A minibinder against a GAF domain-containing protein from an Elusimicrobiota bacterium

The target sequence: MNEALDLVLRQARAKIGSLMLFDPLERALRIVAARGFSQDIMDHIKNLRLTPGQGIAGHVYQTGHPYYLKSPEDDPLFVRQNIPVGPGFQFLSIPLRNDHKQTVGVLNIHFPTESVLGPDDLMALSQLANRLTVKYLPVFNSKNQSLLPC

The starting design, a minibinder of 93 residues: MTVDFTIDLENISAEGVREILLAKFGDYFDNLEDVEVELFRIKDDDDDDDGKRKVLAQLIFKDEDDDGDNDIYKKRRAVAEVDPDGRITVELN

Folding the sequences together gives this model.
């Protein structure tokens, strides 16, 4: 998982990011990889849990639509993630989709304020995230879905 | 060139938008092979709430006129905003 996060951060020219996977037992997203946070923030986010719809990442997990924010500190969904980072960054959250197009997690990237991300950059990062999800995650078969009754 | 359509916001999906764009742009371009779509929510510096829903589309064209059977694929990109009523207008420059 850390190798996948490192590849994405390199393509994004970003230093700070995290990878979350949905844990069906806890029914929440959990951090499985993180880079570039200070130790105080790392200690805080180790045990971070986001339910579907909670925060940006929980919202992206629930909807399956990526979310890019140029000033996340003012966004109420970002505030609900309870990550004590200072202002002056941009935030991108991308759903991680398996080879069956099911969202299994979320990738979060923090960008410097001066970064310029155009549509080509956003599309490429989303496509890379999906390719890496297929490469580094166990393949979910259809029986996992049938074992989760509605 | 511009295509437009309306989609149900409760059922909006990248695959649904892809199928519509492939059909509509296919009416204008005989060599359109595929459309790749991502639906982004983007919040700019000045936005207070919600952000905007945007369609990021990549049209993939097959070039037929080079070396006989050697296919060359060219890409054109378009960005569109999804209006609050579900209207999407895609302009290809």
């Amino acid at each position: 998982m850390n190798e996948a996060l490192d590849l994405v951060l390199r393509q994004a020219r970003a230093k700070i990011g995290s990878l979350m996977l949905f844990d069906p037992l806890e029914r929440a997203l959990r951090i499985v990889a993180a880079r570039g946070f200070s130790q105080d923030i790392m200690d805080h986010i180790k045990n971070l849990r986001l339910t579907p719809g909670q925060g940006i990442a929980g919202h992206v997990y629930q909807t399956g639509h990526p979310y890019y924010l140029k000033s996340p500190e003012d966004d109420p969904l970002f505030v609900r993630q309870n990550i004590p980072v200072g202002p002056g960054f941009q935030f991108l959250s991308i759903p991680l989709r398996n080879d069956h197009k099911q969202t299994v997690g979320v990738l979060n990237i923090h960008f410097p304020t001066e970064s310029v991300l155009g549509p080509d950059d956003l599309m490429a990062l989303s496509q890379l995230a999906n390719r890496l999800t297929v490469k580094y995650l166990p393949v979910f078969n259809s029986k996992n879905q049938s074992l989760l009754p509605c | 060139m511009t295509v437009d359509f309306t989609i149900d916001l409760e059922n909006i999906s990248a695959e649904g938008v892809r199928e519509i764009l492939l059909a509509k742009f296919g009416d204008y371009f005989d060599n359109l092979e595929d459309v790749e779509v991502e639906l982004f929510r983007i919040k700019d510096d000045d936005d207070d709430d919600d952000g905007k829903r945007k369609v990021l589309a990549q049209l993939i064209f097959k070039d037929e006129d080079d070396d006989g059977d050697n296919d060359i694929y060219k890409k054109r990109r378009a960005v569109a905003e999804v209006d609050p009523d579900g209207r999407i207008t895609v302009e290809l420059n």

Every structure and outcome here came from computational prediction, and no binding was measured in an assay.

The starting design laid its second strand alongside a strand of the target. Binder R41 and K43 made backbone hydrogen bonds with target P66, Y68 and K70, while binder L39 rested on target H65, F40 on P66, L122 and S126, and I42 on Y68. From the binder's third and fourth strands, L56 and V79 reached the target helix that includes P119, L122 and M123. Salt bridges joined binder E38 to target R97, K43 to D75, D44 to K70 and R77 to D120. This was the first working design, the best so far against which each variant was compared.

Variant 1. The mutation was E to A at position 38, and the resulting binder was predicted to be much looser than the working design. Binder E38, on the second strand, had paired with target R97, hydrogen-bonded to S126 and packed against P66 and S126. With alanine, the complex could not be modelled with confidence. A methyl group offers neither charge nor reach, which probably explains the loss.

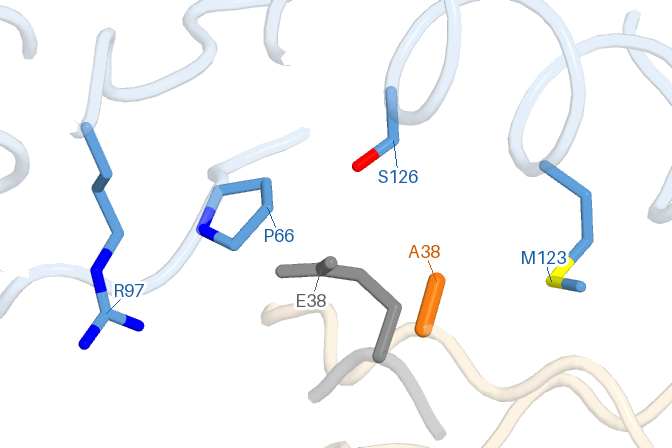
E to A at position 38 near target P66, R97, M123 and S126, with the old side chain gray, the new one orange and target residues blue. The close-ups each come from a single predicted structure, whose polar contacts are dashed; the text goes by what most predictions agree on, which may be fewer bonds.

Variant 2. With F to D at position 29, the modelled complex was likely tighter than with the working design. Neither residue at this binder loop position kept a steady contact with the target, and elsewhere binder D50 lost its backbone hydrogen bond to target Y67. The contacts did not explain the gain. The mutation was carried forward.

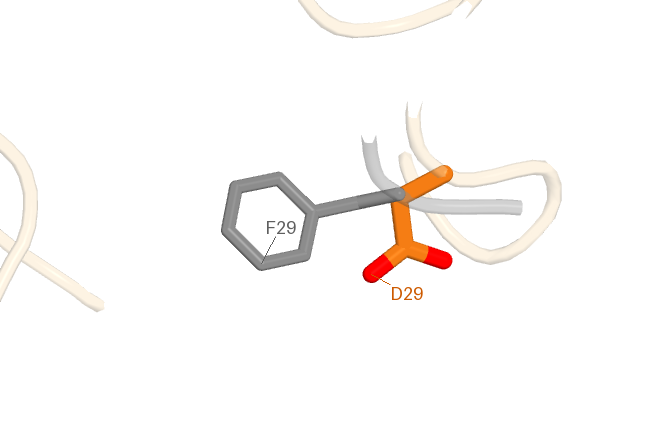
F to D at position 29, with the old binder laid onto the new pose and no target residue near enough to draw.

Variant 3. The predicted affinity conferred by F to Y at position 40, K to H at position 54 and R to N at position 77 far exceeded that of the working design. Binder Y40 kept the ring's packing on target P66 and L122 and added hydrogen bonds to S126 and the backbone of L122. Binder N77 replaced the salt bridge to target D120 with a hydrogen bond, and position 54 made no lasting contact before or after. Binder D50 regained its bond to target Y67, while binder E38 lost its bond to target S126. The tyrosine hydroxyl was a plausible contributor, but no mutation could be credited alone. All three were kept.

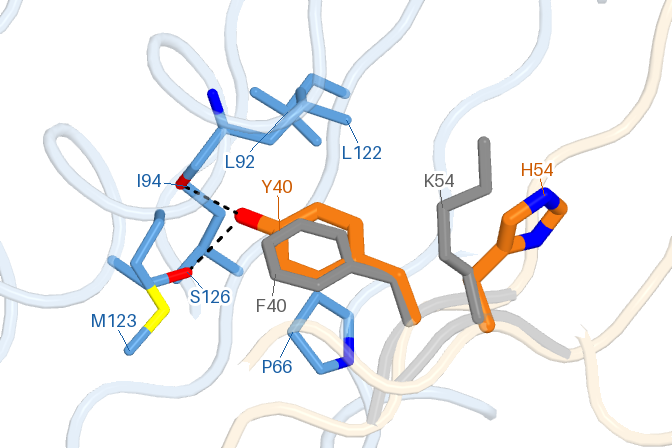
F to Y at position 40 and K to H at position 54, with target P66, L92, I94, L122, M123 and S126.

Variant 4. Changing D to K at position 45 gave a binder predicted to be about as tight as the working design. In its loop, binder D45 had only grazed target K70 and S71, whereas the lysine packed against S71. That a charge reversal mattered so little suggested a position at the rim of the interface. The aspartate stayed.

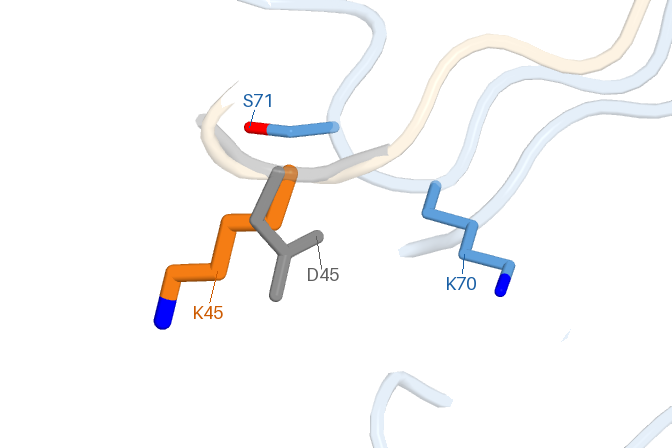
D to K at position 45, beside target K70 and S71.

Variant 5. The complex bearing R to W at position 53 was predicted to be far looser than with the working design. Binder R53, on the third strand, had no steady partner on the target, and the tryptophan gained packing against target H65. A new contact was therefore no guarantee of improvement. The bulky ring may have crowded binder L39, which also used H65, but the contacts left the cause unclear. The mutation was dropped.

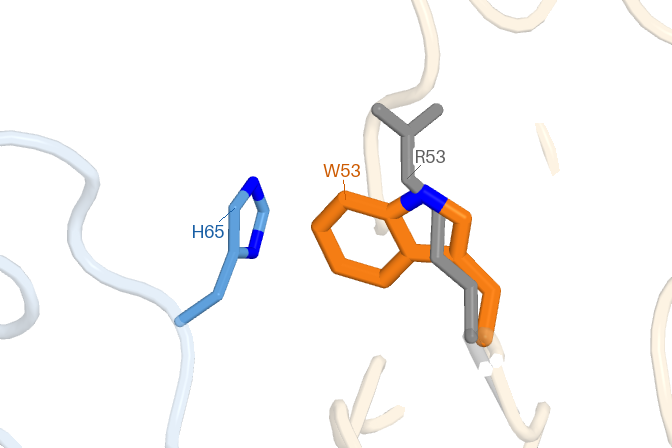
R to W at position 53, beside target H65.

Variant 6. The computed affinity with N to E at position 77 trailed that of the working design by a wide margin. Binder N77 had hydrogen-bonded to target D120. The glutamate packed against D120 but brought one negative charge close to another. Repulsion was the likely cause, since both arginine and asparagine, which can donate hydrogen bonds to a carboxylate, had been accommodated here. The asparagine stayed.

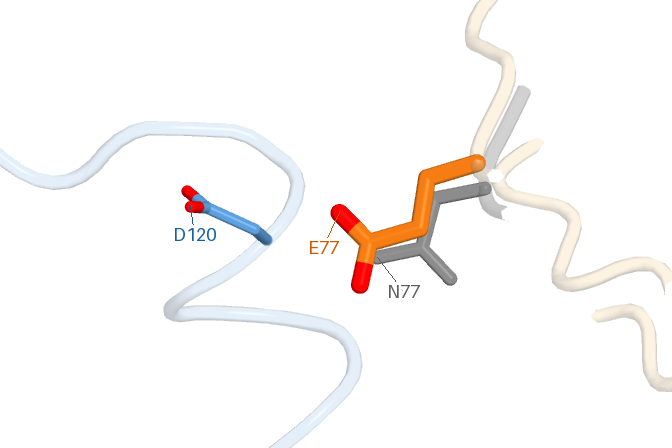
N to E at position 77, beside target D120.

Variant 7. The mutation was L to D at position 39, and the binder was expected to be much looser than the working design. Binder L39 had packed on target H65, just ahead of the paired stretch of backbone. With aspartate, no reliable pose emerged. A short, charged side chain probably could not replace the leucine's nonpolar surface, and it was not kept.

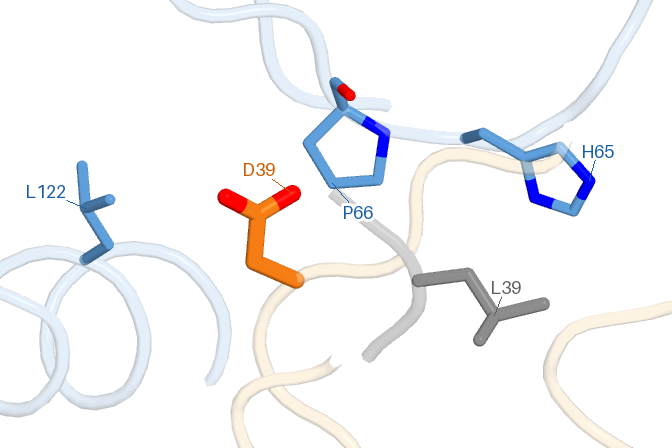
L to D at position 39, with the variant laid onto the earlier design's pose near target H65, P66 and L122.

Variant 8. With R to V at position 41, the modelled complex was likely looser than with the working design. Binder V41 preserved the backbone bonds to target P66 and Y68 and the packing on Y67, but lacked the hydrogen bond the arginine had made to target H59. Binder D50 also lost its bond to target Y67, while binder Y40 gained packing on target L92. Valine suits a strand, so the shortfall may have reflected the arginine's lost reach and polar tip. The arginine was retained.

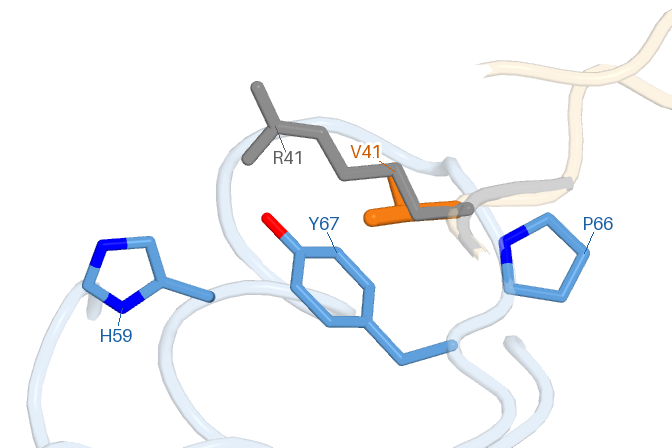
R to V at position 41, with target H59, P66 and Y67.

Variant 9. The affinity predicted for L to N at position 39 fell far below that of the working design. In place of binder L39 packing on target H65, there was again no trustworthy arrangement of the two chains. Asparagine is neutral, so the aspartate's charge was unlikely to have been the whole problem. Both results pointed to a need for nonpolar bulk, and the leucine stayed.

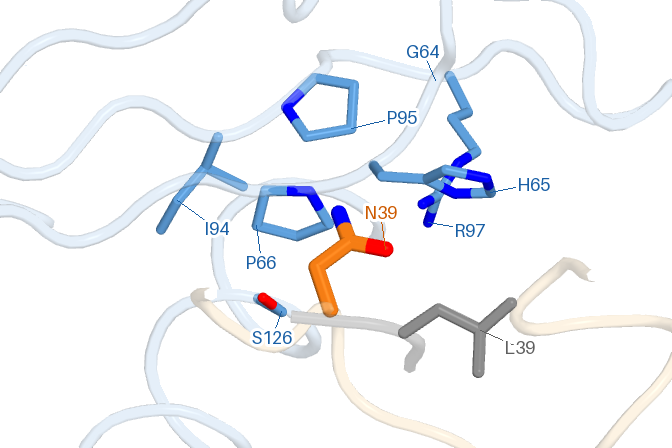
L to N at position 39, with the variant laid onto the earlier design's pose near target G64, H65, P66, I94, P95, R97 and S126.

Variant 10. Changing D to Q at position 45 gave a binder expected to be roughly as tight as the working design. Like the lysine before it, the binder's glutamine packed on target S71, where the aspartate had only brushed K70 and S71. Negative, positive and neutral side chains had now fared alike, suggesting that this loop position contributed little. The working design was unchanged.

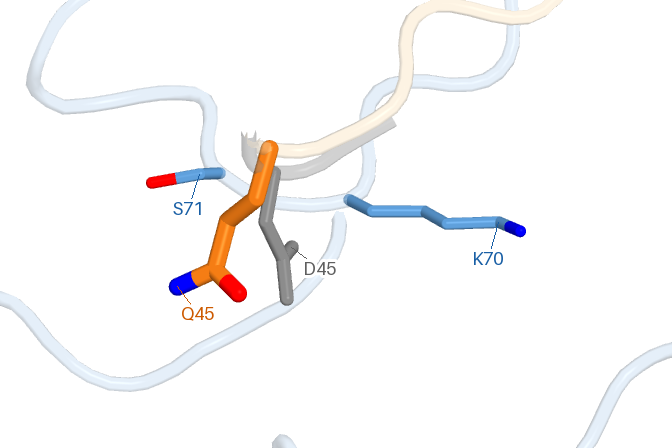
D to Q at position 45, beside target K70 and S71.

Variant 11. The complex bearing L to E at position 56 was computed to be far looser than with the working design. Binder L56 had lain against target P119, L122 and M123, a nonpolar patch on the helix. With glutamate, the binder could not be placed with confidence. Covering that patch with a carboxylate would presumably strip water from the charge without supplying a partner. The mutation was discarded.

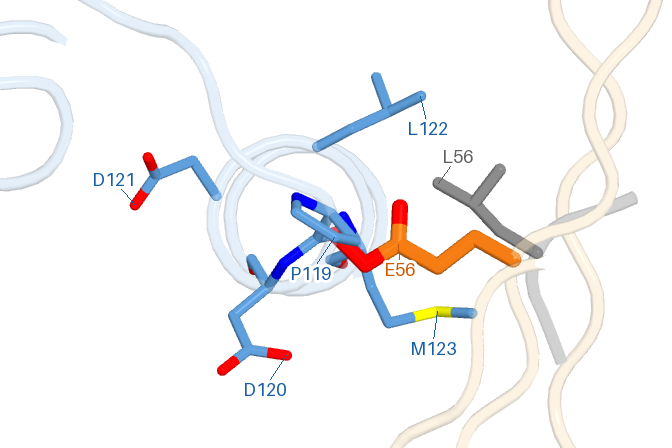
L to E at position 56, with target P119, D120, D121, L122 and M123.

Variant 12. The predicted affinity conferred by K to W at position 43 trailed that of the working design badly. Binder K43 had packed on target Y67 and L69 and formed a salt bridge with D75. The tryptophan kept the backbone bonds to target Y68 and K70 and packed on L69 and D75, but the salt bridge and Y67 packing disappeared, as did the bond from binder D50 to target Y67. The site seemed to suit a slender chain with a positive tip, and the lysine stayed.

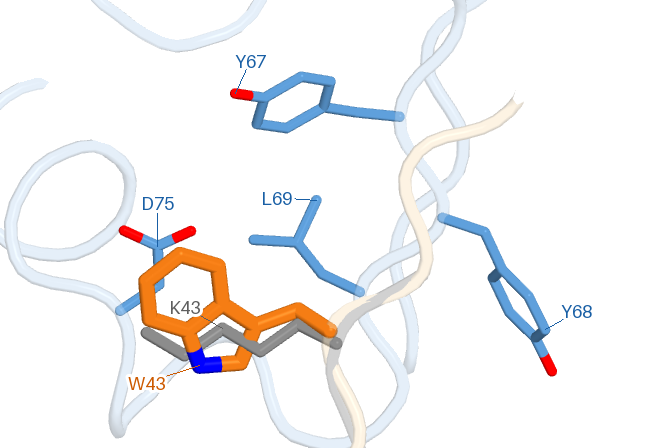
K to W at position 43, with target Y67, Y68, L69 and D75.

Variant 13. The mutation was Y to H at position 40, and the binder was predicted to be much looser than the working design. Binder Y40 had packed on target P66 and L122 and hydrogen-bonded to S126 and the L122 backbone. Histidine gave no dependable pose. Because phenylalanine had held a pose without a hydroxyl, the smaller, more polar ring was probably at fault as well as the missing bonds. The tyrosine was retained.

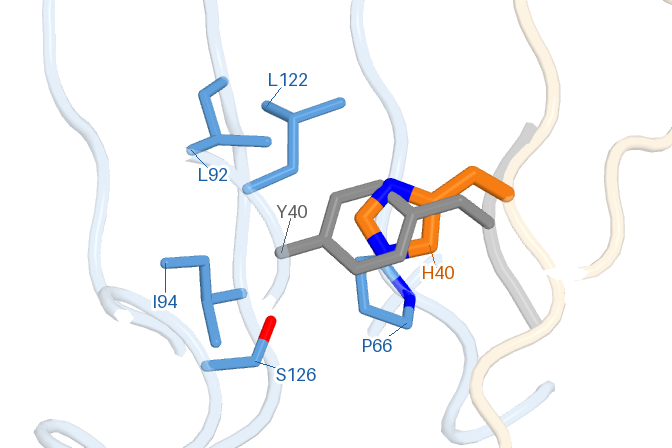
Y to H at position 40, with target P66, L92, I94, L122 and S126.

Variant 14. With I to Q at position 42, the modelled complex was likely far looser than with the working design. Binder I42 had packed on target Y68 in the middle of the strand pairing, and with glutamine the placement became uncertain. Isoleucine both favors strand geometry and offers a nonpolar face to an aromatic ring, so either property may have been missed. The mutation was not kept.

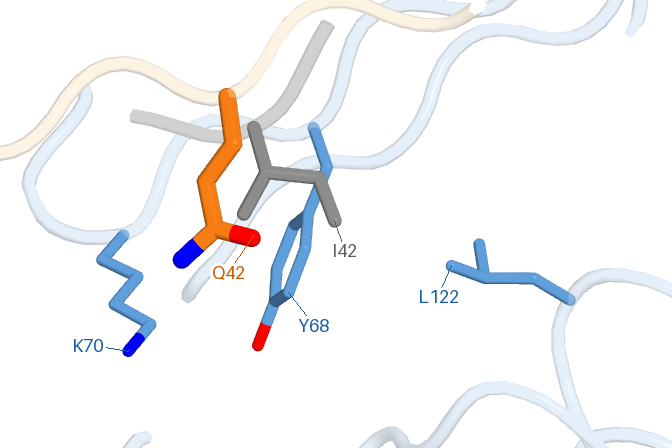
I to Q at position 42, with target Y68, K70 and L122.

Variant 15. The expected affinity with L to T at position 39, R to K at position 41 and G to M at position 51 was far below that of the working design. Binder L39 had packed on target H65, binder R41 had engaged target H59, P66, Y67 and Y68, and binder G51 had lightly touched target Y67 from a loop. The variant yielded no convincing pose. This fitted the earlier losses at positions 39 and 41, though the effects could not be separated. None was carried forward.

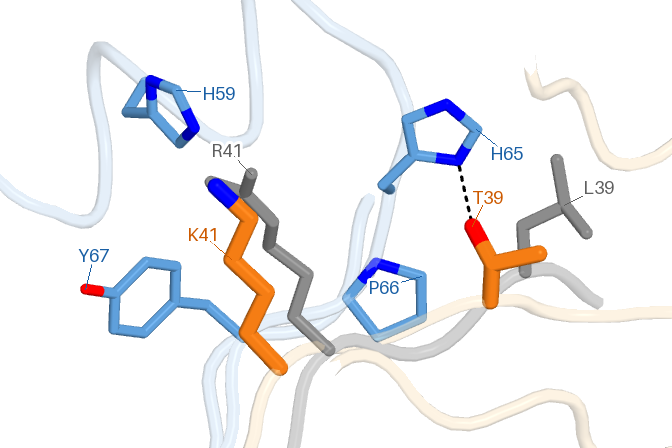
R to K at position 41 and L to T at position 39, with target H59, H65, P66 and Y67.

Variant 16. Changing V to S at position 79 gave a binder predicted to be tighter than the working design. On the binder's fourth strand, the serine packed against target P119 just as the valine had. A smaller, polar side chain may have sat more easily at the edge of the nonpolar patch, but the contacts showed no reason for the gain. This variant became the working design.

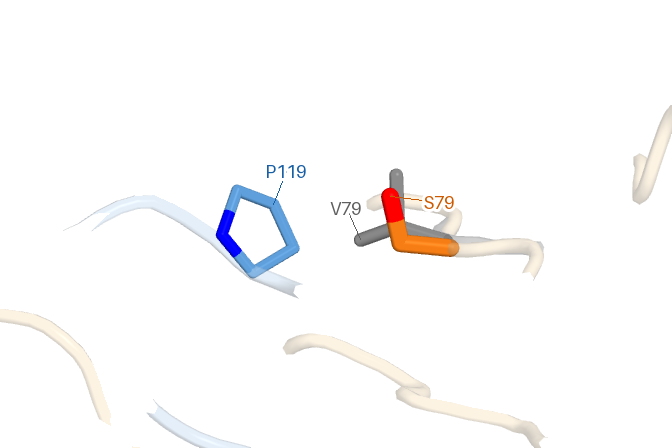
V to S at position 79, beside target P119.

Variant 17. The complex bearing E to S at position 36, D to H at position 50 and L to R at position 56 was predicted to be much looser than with the working design. Binder E36 had hydrogen-bonded to target Q127, binder D50 had made its backbone bond to target Y67, and binder L56 had covered the helix patch. No pose could be trusted afterward. A charge at position 56 was a reasonable suspect, given the glutamate result, but the other mutations may have contributed. All were dropped.

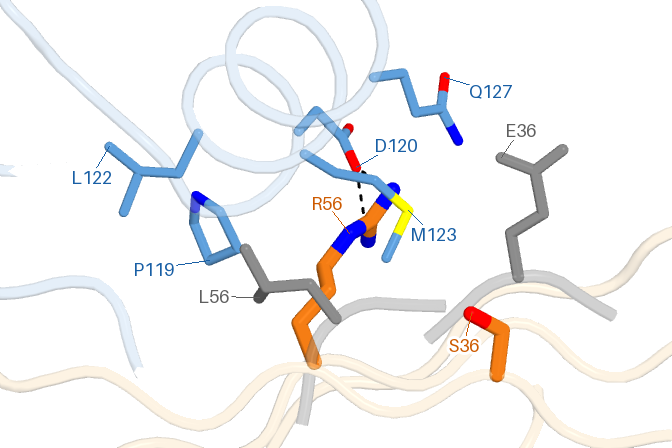
L to R at position 56 and E to S at position 36, with target P119, D120, L122, M123 and Q127.

Variant 18. The computed affinity conferred by L to F at position 56 trailed that of the working design. The binder's phenylalanine packed on the same target residues as the leucine, P119, L122 and M123, and cost less than glutamate had. Nonpolar character apparently preserved the pose, while the larger, flat ring may have fitted less well. The leucine stayed.

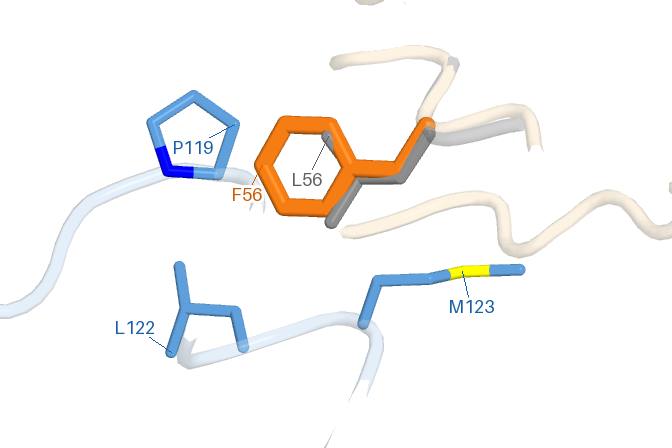
L to F at position 56, with target P119, L122 and M123.

The best design overall was variant 16, which carried D29, Y40, H54, N77 and S79. It was predicted to bind far more tightly than the start, with a confidently modelled interface.

Its sequence: MTVDFTIDLENISAEGVREILLAKFGDYDDNLEDVEVELYRIKDDDDDDDGKRHVLAQLIFKDEDDDGDNDIYKKRNASAEVDPDGRITVELN

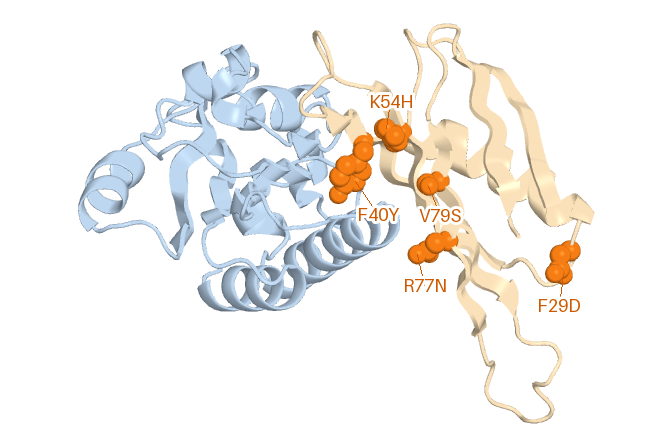
The whole final complex, with the target pale blue, the binder pale orange and side chains that differ from the start as orange spheres.

For this target, the predictions favored a binder strand paired with the backbone at target P66, Y68 and K70, with nonpolar side chains packed around it. These were leucine at binder position 39 against target H65, isoleucine at 42 against Y68, and leucine at 56 against P119, L122 and M123. At binder position 40 they favored a large aromatic ring, with tyrosine also able to hydrogen-bond to the target helix.

Around that core, they favored glutamate at binder position 38 for target R97, arginine at 41 along target Y67, lysine at 43 for target D75, and a hydrogen-bond donor at 77 for target D120. Serine at binder position 79 and aspartate at 29 helped for unclear reasons, and position 45 tolerated each change tried. The predictions argued against polar or charged replacements for the nonpolar core, a negative charge facing target D120, and bulky rings at binder positions 43, 53 and 56.